Target: sortase-like acyltransferase from Desulfitobacterium dehalogenans.

Target sequence: MRWEFGRYTINTDKSLISADRVKEFLSDSYWARDRSKELIEKTIENSFCYGVYHEEELVGFARVVTDYSTIVWISDVYIDRIHREKGLGKKIIACILETPEFKNVRSALVTRDAHGLYEQFGFESVESIFMVRKPTE

Starting minibinder: SSEESLMIEGLQMAMGMMMLRMLDEADAGSKEAKKLLKEIGQALSDLMNKEAKAAEFQKVYQKQAKKFQEYMKKNQ

Predicted structure:
């Protein structure tokens, strides 16, 4: 699947995703600083992934762990710092929730500091960090 | 270690799944499930806020999983 957003593209083609670039992103995170390239490659291979691209450069990432039926677990949502404040965080979450395979599946995630982003999409905080979005339709 | 953050993600998901079940039980009227939901959620929040290592995550998970299993046996 592919979405256009101004000068950005969001794409689910995992062959376009550089594990080295994802490692750079995750090393700037509080939750995944120490992941090896080999583990990142394996998680990408076994997950549903979203890349955000600016002029063919990967500038954002998200990873979904799912069985397409019981849970959509949203993980590793990251936008490159120089591309923030352009609506890309909202757009990548919208793309995830618009993915046909996920529409009728409960979504969940953990976050320390991004509650305002996820609440816009109907996620509700459960004891601060855990967030849940009930299935729709 | 390179596996530690991924192990922690797995434990977060496991605790999240227990919380989803307790949320459903609480929505169905179980006061015991509502209390357990708050306890698991607080434990998860504390672990993440302190950036706990995988060993502590595992220990806390095991305590919460035992309480969850006891609830499920009692309430089927």
């Amino acid at each position: 699947m592919r979405w256009e957003f101004g000068r950005y593209t969001i794409n689910t083609d995992k062959s376009l995703i550089s594990a080295d670039r994802v490692k750079e992103f995750l090393s700037d995170s509080y939750w995944a600083r120490d992941r090896s390239k080999e583990l990142i490659e394996k998680t990408i291979e076994n997950s549903f992934c979203y890349g955000v691209y600016h002029e063919e450069e990967l500038v954002g990432f998200a990873r979904v762990v799912t069985d397409y039926s019981t849970i959509v677990w949203i993980s590793d949502v990251y936008i490159d710092r120089i591309h923030r404040e352009k609506g890309l965080g909202k757009k990548i979450i919208a793309c995830i929730l618009e993915t046909p395979e996920f529409k009728n599946v409960r979504s969940a995630l953990v976050t320390r500091d991004a509650h305002g982003l996820y609440e816009q999409f109907g996620f509700e905080s459960v004891e601060s960090i855990f967030m849940v979005r009930k299935p729709t339709e | 270690s390179s596996e530690e953050s991924l192990m922690i993600e797995g434990l977060q998901m496991a605790m999240g799944m227990m919380m989803l079940r307790m949320l459903d039980e609480a929505d169905a009227g179980s006061k015991e499930a509502k209390k357990l939901l708050k306890e698991i959620g607080q434990a998860l929040s504390d672990l993440m806020n302190k950036e706990a290592k995988a060993a502590e995550f595992q220990k806390v998970y095991q305590k919460q999983a035992k309480k969850f299993q006891e609830y499920m046996k009692k309430n089927q």

All structures and changes in binding here come from prediction, not measurement.

## Design 1: S45E

Binder S45, in helix 2, hydrogen-bonds to the backbone of target E127 and rests against target I129. Computed binding is essentially unchanged, so the starting design remains the reference. Glutamate keeps the I129 contact and bonds to target S128 instead, apparently an even trade.

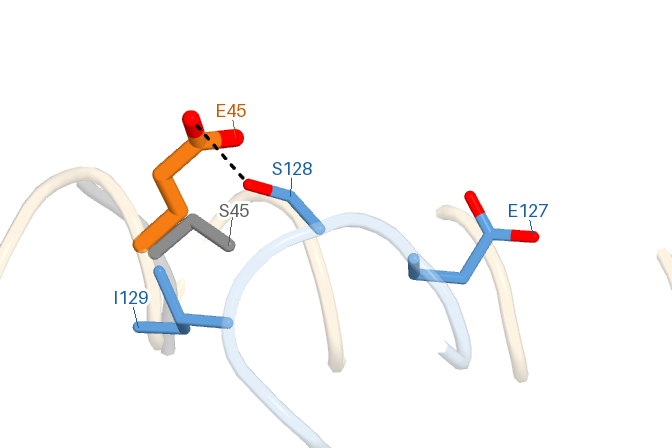
S45E with target E127, S128 and I129, showing the old side chain in gray, the new in orange and target residues in blue. Throughout, dashed lines are the polar contacts of just the one model drawn; the discussion ignores those that don't recur across predictions.

## Design 2: Q12M

Binder Q12, in helix 1, grazes target W73 and V110. The mutant ranks better and becomes the reference. M12 settles against target W31, and the pose shifts: binder S2 and S5 gain hydrogen bonds to target S36 and the W31 backbone, respectively, while binder M19 leaves target V126. Methionine probably suits these nonpolar surroundings better than an amide.

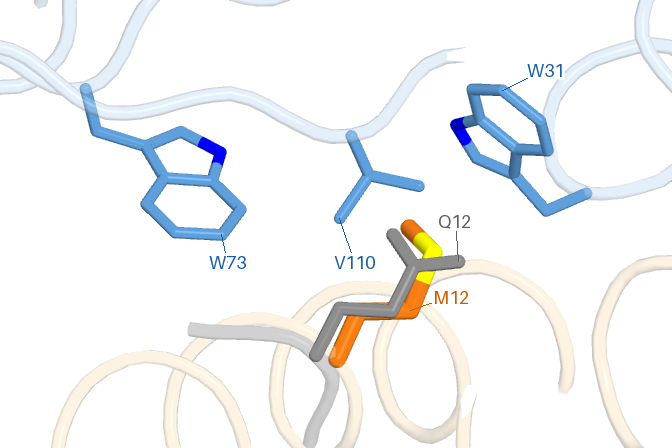
Q12M with target W31, W73 and V110.

## Design 3: K53S

Binder K53 sits in a loop, without a consistent target partner. The predicted effect is positive, and K53S joins the reference. Serine has no partner either, and binder L44 loosens against target I129, so the contacts do not explain the gain.

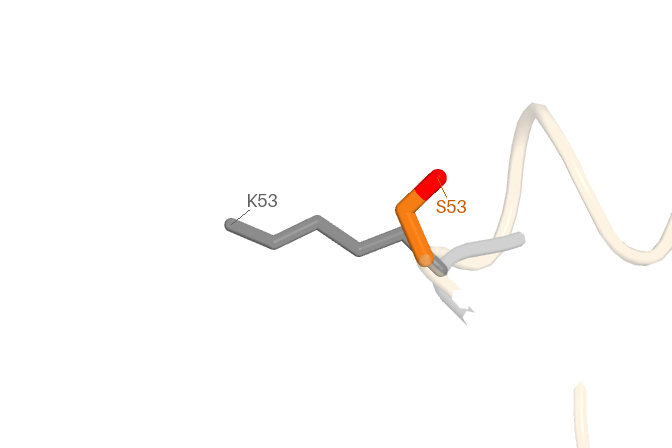
K53S, with no target residue near enough to draw.

## Design 4: D27N

Binder D27, in helix 1, brushes target K134. The design ranks level with the reference, which stays. Asparagine makes no lasting contact, suggesting that the acid contributes little.

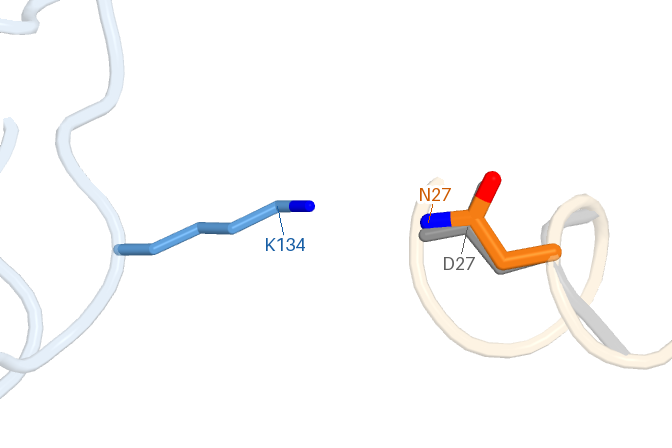
D27N with target K134.

## Design 5: L44E

Binder L44, in helix 2, lightly contacts target V110 and I129. Computed binding drops sharply, and leucine stays. No reliable binding mode emerges, perhaps because a charge is costly beside these hydrophobic residues or disturbs the binder's fold.

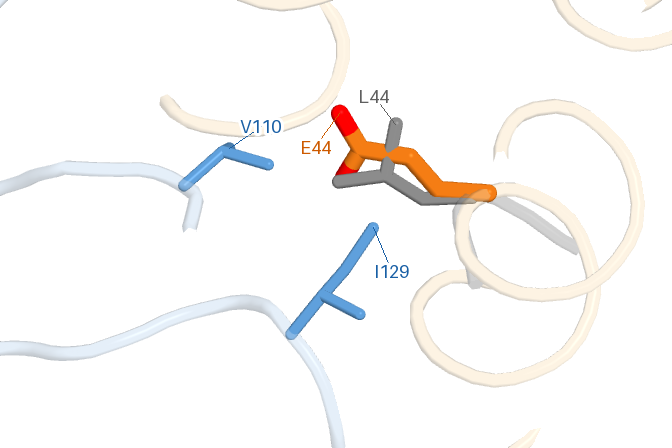
L44E with target V110 and I129.

## Design 6: D24P/E51Q

Binder D24, in helix 1, forms a salt bridge with target R106. Binder E51, in a loop, pairs with target R33 and R112 and leans on target Y30. The double mutant ranks far worse and is dropped.

Both positions lose their salt bridges. Q51 still meets Y30, but binder I8 and A52 let go of it. Lost charge pairing and proline's strain on the helix are plausible causes that this design cannot separate.

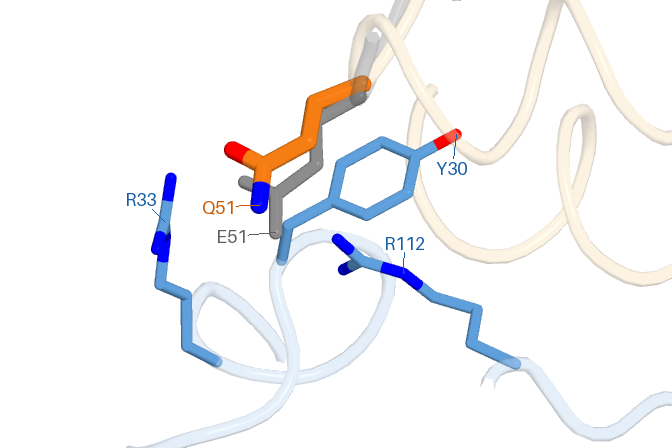
E51Q with target Y30, R33 and R112.

## Design 7: E51D

Only binder E51 changes here, the loop residue contacting target Y30, R33 and R112. The mutation is predicted to weaken binding and is not kept. Aspartate retains Y30 and R112 but misses R33, probably for lack of reach. Binder I8 and M48 also lose Y30, and M48 loses target V110.

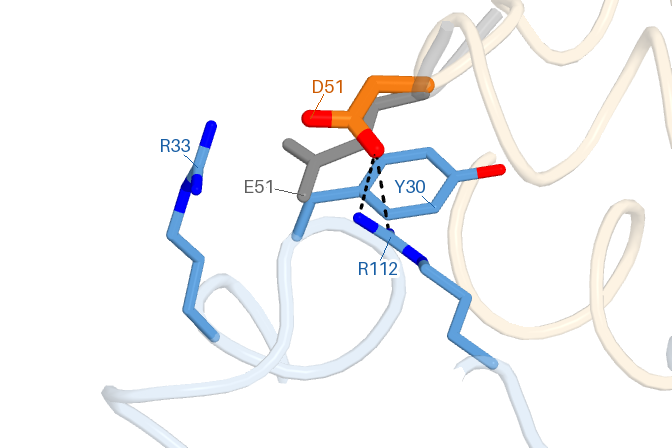
E51D with target Y30, R33 and R112.

## Design 8: D24Y

Tyrosine replaces binder D24, the charge partner of target R106. The predicted effect is strongly negative, so aspartate stays. Y24 finds no stable partner. Both replacements tried here remove the salt bridge, which points to that pairing as important even without proline's backbone effects.

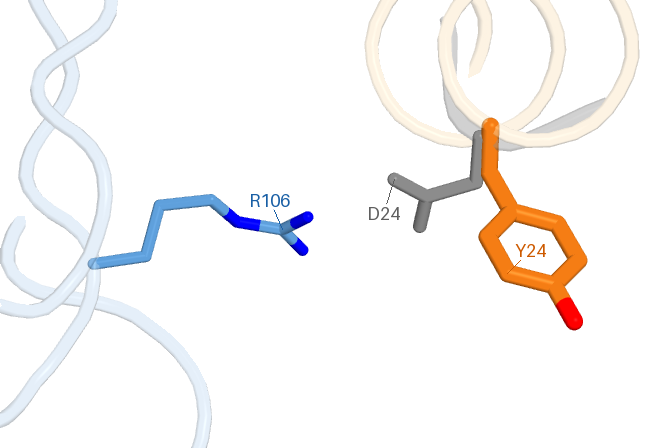
D24Y with target R106.

## Design 9: L23F

Binder L23, in helix 1, just reaches target V126. This design ranks far below the reference and is set aside. The ring contacts target V126 and K134, but binder M48 loses its backbone hydrogen bond to target R112. The added bulk may disturb how the binder sits.

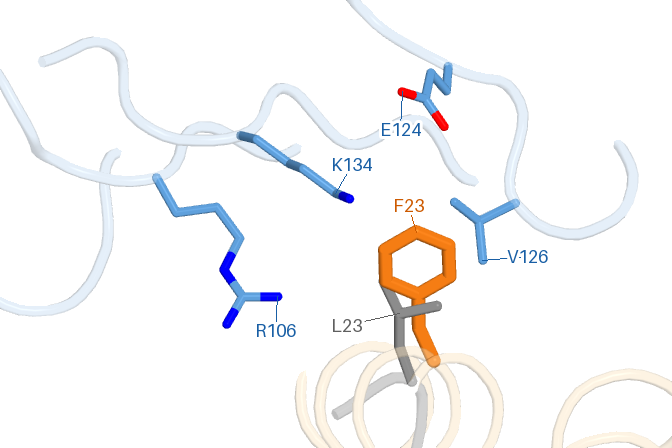
L23F with target R106, E124, V126 and K134.

## Design 10: E9Y/L37D

Binder E9, in helix 1, forms salt bridges with target R35 and R63 and a hydrogen bond with target S75, close to the like-charged target D76. Binder L37, in helix 2, lies against target V126. Computed binding falls steeply, and neither mutation is kept.

The complex is too uncertain to show new contacts. Removing the salt bridges, charging a hydrophobic contact, or both could be responsible.

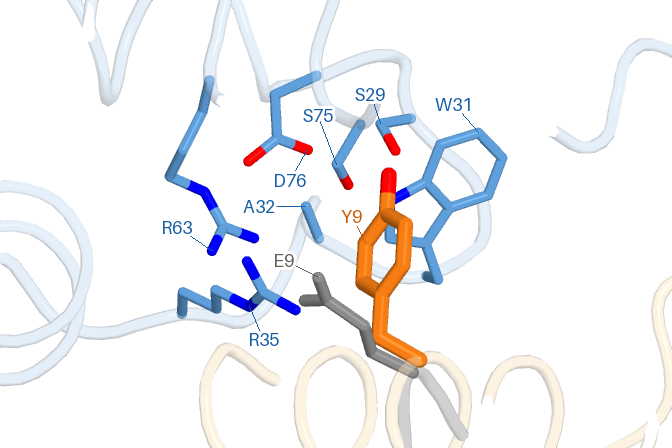
E9Y, overlaid on the reference pose, with target S29, W31, A32, R35, R63, S75 and D76.

## Design 11: L37K

Lysine takes the place of binder L37 beside target V126. It is predicted to weaken binding greatly, leaving the reference unchanged. Again the binder cannot be placed reliably. Position 37 probably needs a nonpolar side chain, although only lysine is tested alone.

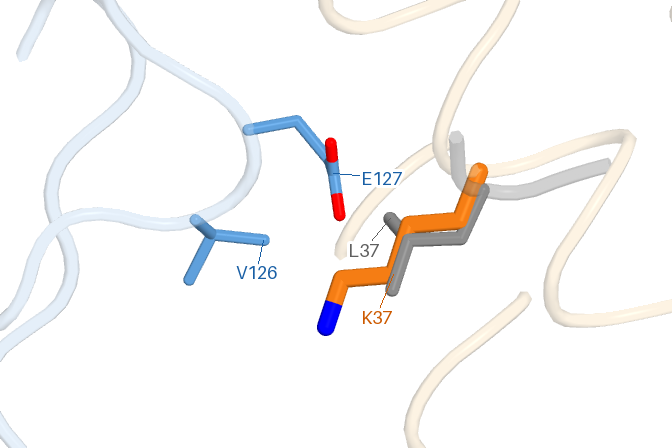
L37K, overlaid on the reference pose, with target V126 and E127.

## Design 12: S1H/G16V

The binder's N-terminal S1 skims target D34, while G16 in helix 1 lies just within reach of target W73 and F130. The pair ranks much worse and is discarded.

H1 has no consistent partner. V16 presses against both aromatics, while binder M13 loses target V65 and binder M48 loses target V110. Valine may wedge the surfaces apart, but its effect is not isolated.

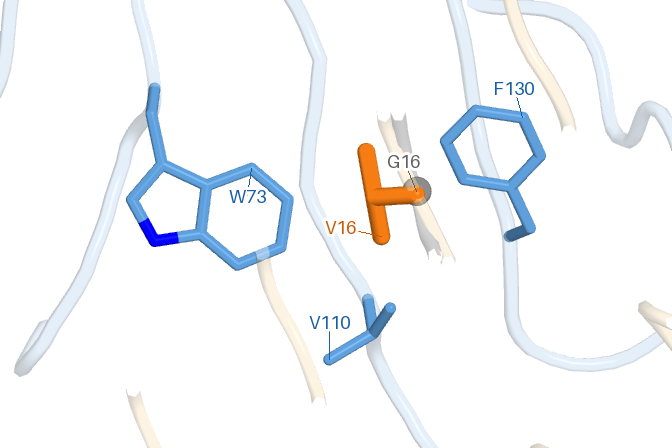
G16V with target W73, V110 and F130.

## Design 13: M13K/Q42H

Binder M13, in helix 1, nestles against target V65 and W73, and binder Q42, in helix 2, grazes target E127. The predicted effect is neutral, and the reference stands.

K13 keeps W73 and hydrogen-bonds to target S75, but loses V65 and approaches the positive target R63. Binder M12 loses target W31, and H42 remains marginal. The new bond may offset these costs.

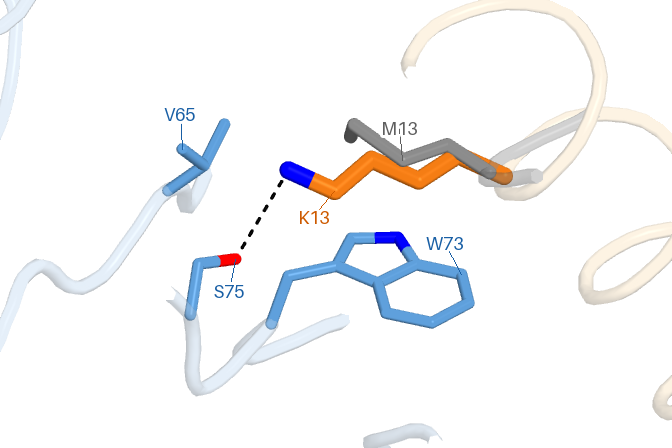
M13K with target V65, W73 and S75.

## Design 14: S45E/F57W

In the reference, binder S45 hydrogen-bonds to target S128 and contacts target I129. Binder F57, in helix 3, brushes target Y30. Computed binding goes up, and both mutations enter the reference.

E45 keeps the same partners, while W57 hydrogen-bonds to Y30, something a phenylalanine ring has no polar group for. Binder M12 gains target W73 and binder L44 regains I129, though binder I8 loses Y30. The neutral S45E of design 1 makes tryptophan the likelier contributor, but that comparison uses an earlier background.

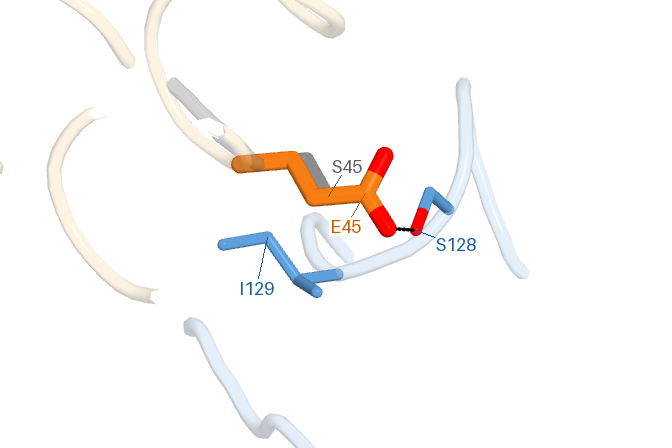
S45E with target S128 and I129.

## Design 15: E25M

Binder E25, in helix 1, does not regularly meet the target. The ranking hardly moves, and glutamate stays. Methionine also remains off the interface, which likely explains the indifference.

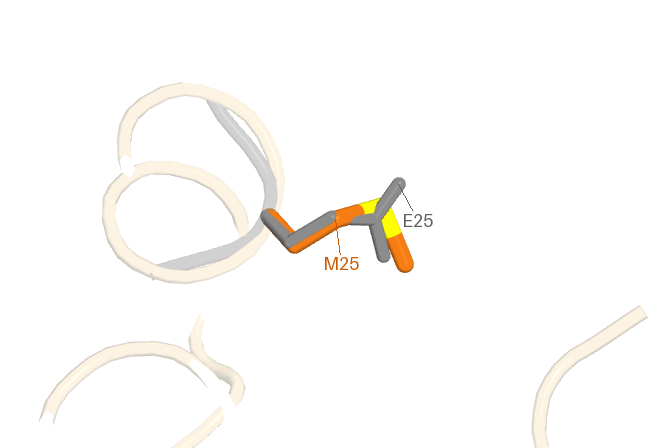
E25M, with no target residue in drawing range.

## Design 16: Q42K

Binder Q42 makes only glancing contact with target E127. Computed binding holds steady, and the mutation is not adopted. Lysine forms no lasting salt bridge with E127, suggesting a peripheral position. Elsewhere, binder E9 gains a hydrogen bond to target S75 without evident benefit.

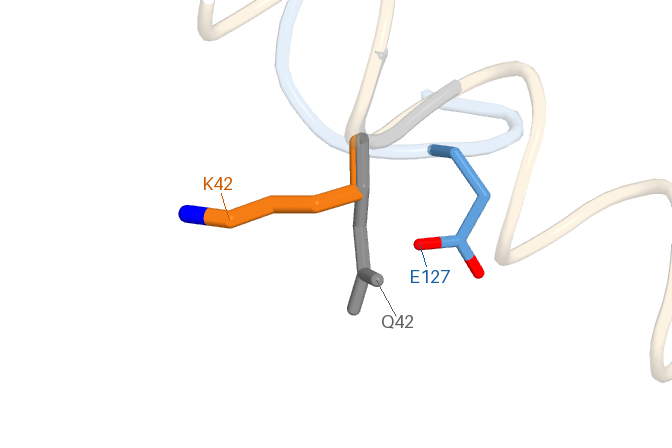
Q42K with target E127.

## Design 17: M19V/L23V

In binder helix 1, M19 rests on target F130 and L23 on target V126. Together the mutations are predicted to weaken binding substantially, and neither is retained.

Both contacts survive, and V19 also reaches V126, so lost contacts do not explain the result. Two short, β-branched side chains might fit less snugly or destabilize the helix.

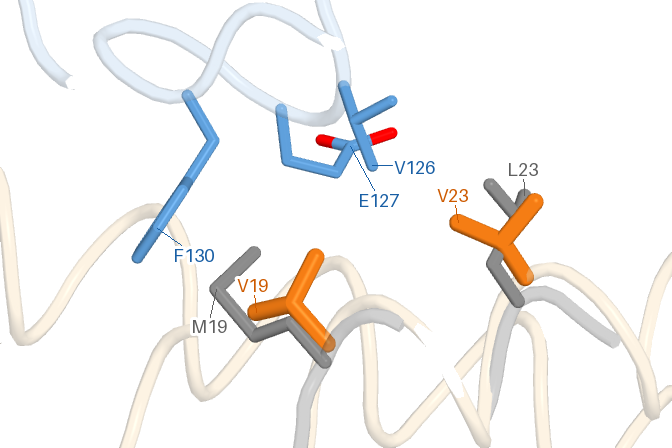
M19V/L23V with target V126, E127 and F130.

## Final design

Design 14, carrying Q12M/S45E/K53S/F57W, is the best overall. It ranks far better than the start, and its interface is predicted with confidence.

Final sequence: SSEESLMIEGLMMAMGMMMLRMLDEADAGSKEAKKLLKEIGQALEDLMNKEASAAEWQKVYQKQAKKFQEYMKKNQ

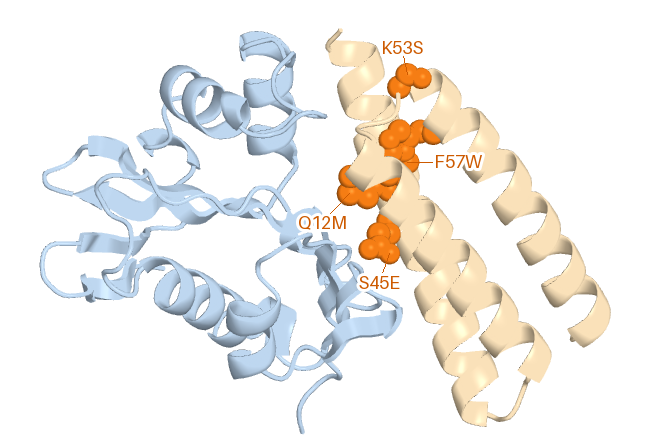
The final complex, with the target pale blue, the binder pale orange and side chains that differ from the start as orange spheres.

## What the predictions favor

The predictions favor a hydrophobic binder face flanked by acids. Binder M12 covers target W31, W73 and V110, while binder M19 and L20 meet target F130. Binder L23 and L37 lie on target V126, and binder L44 and M48 on target I129.

Among the acids, binder D24 opposite target R106 has the clearest support. Binder E9 pairs with target R35 and R63 but is never mutated alone. Glutamate is favored over aspartate at binder position 51, although the final model shows it contacting only target Y30, which also hydrogen-bonds to binder W57. Serine is favored over lysine at binder position 53, for reasons unknown.

Binder positions 25, 27, 42 and 45 tolerate the replacements tried. The predictions argue against charge at 37 or 44, an aromatic ring at 23 and losing the acid at 24. Paired mutations also suggest keeping glycine at 16 and avoiding valines at 19 and 23 together.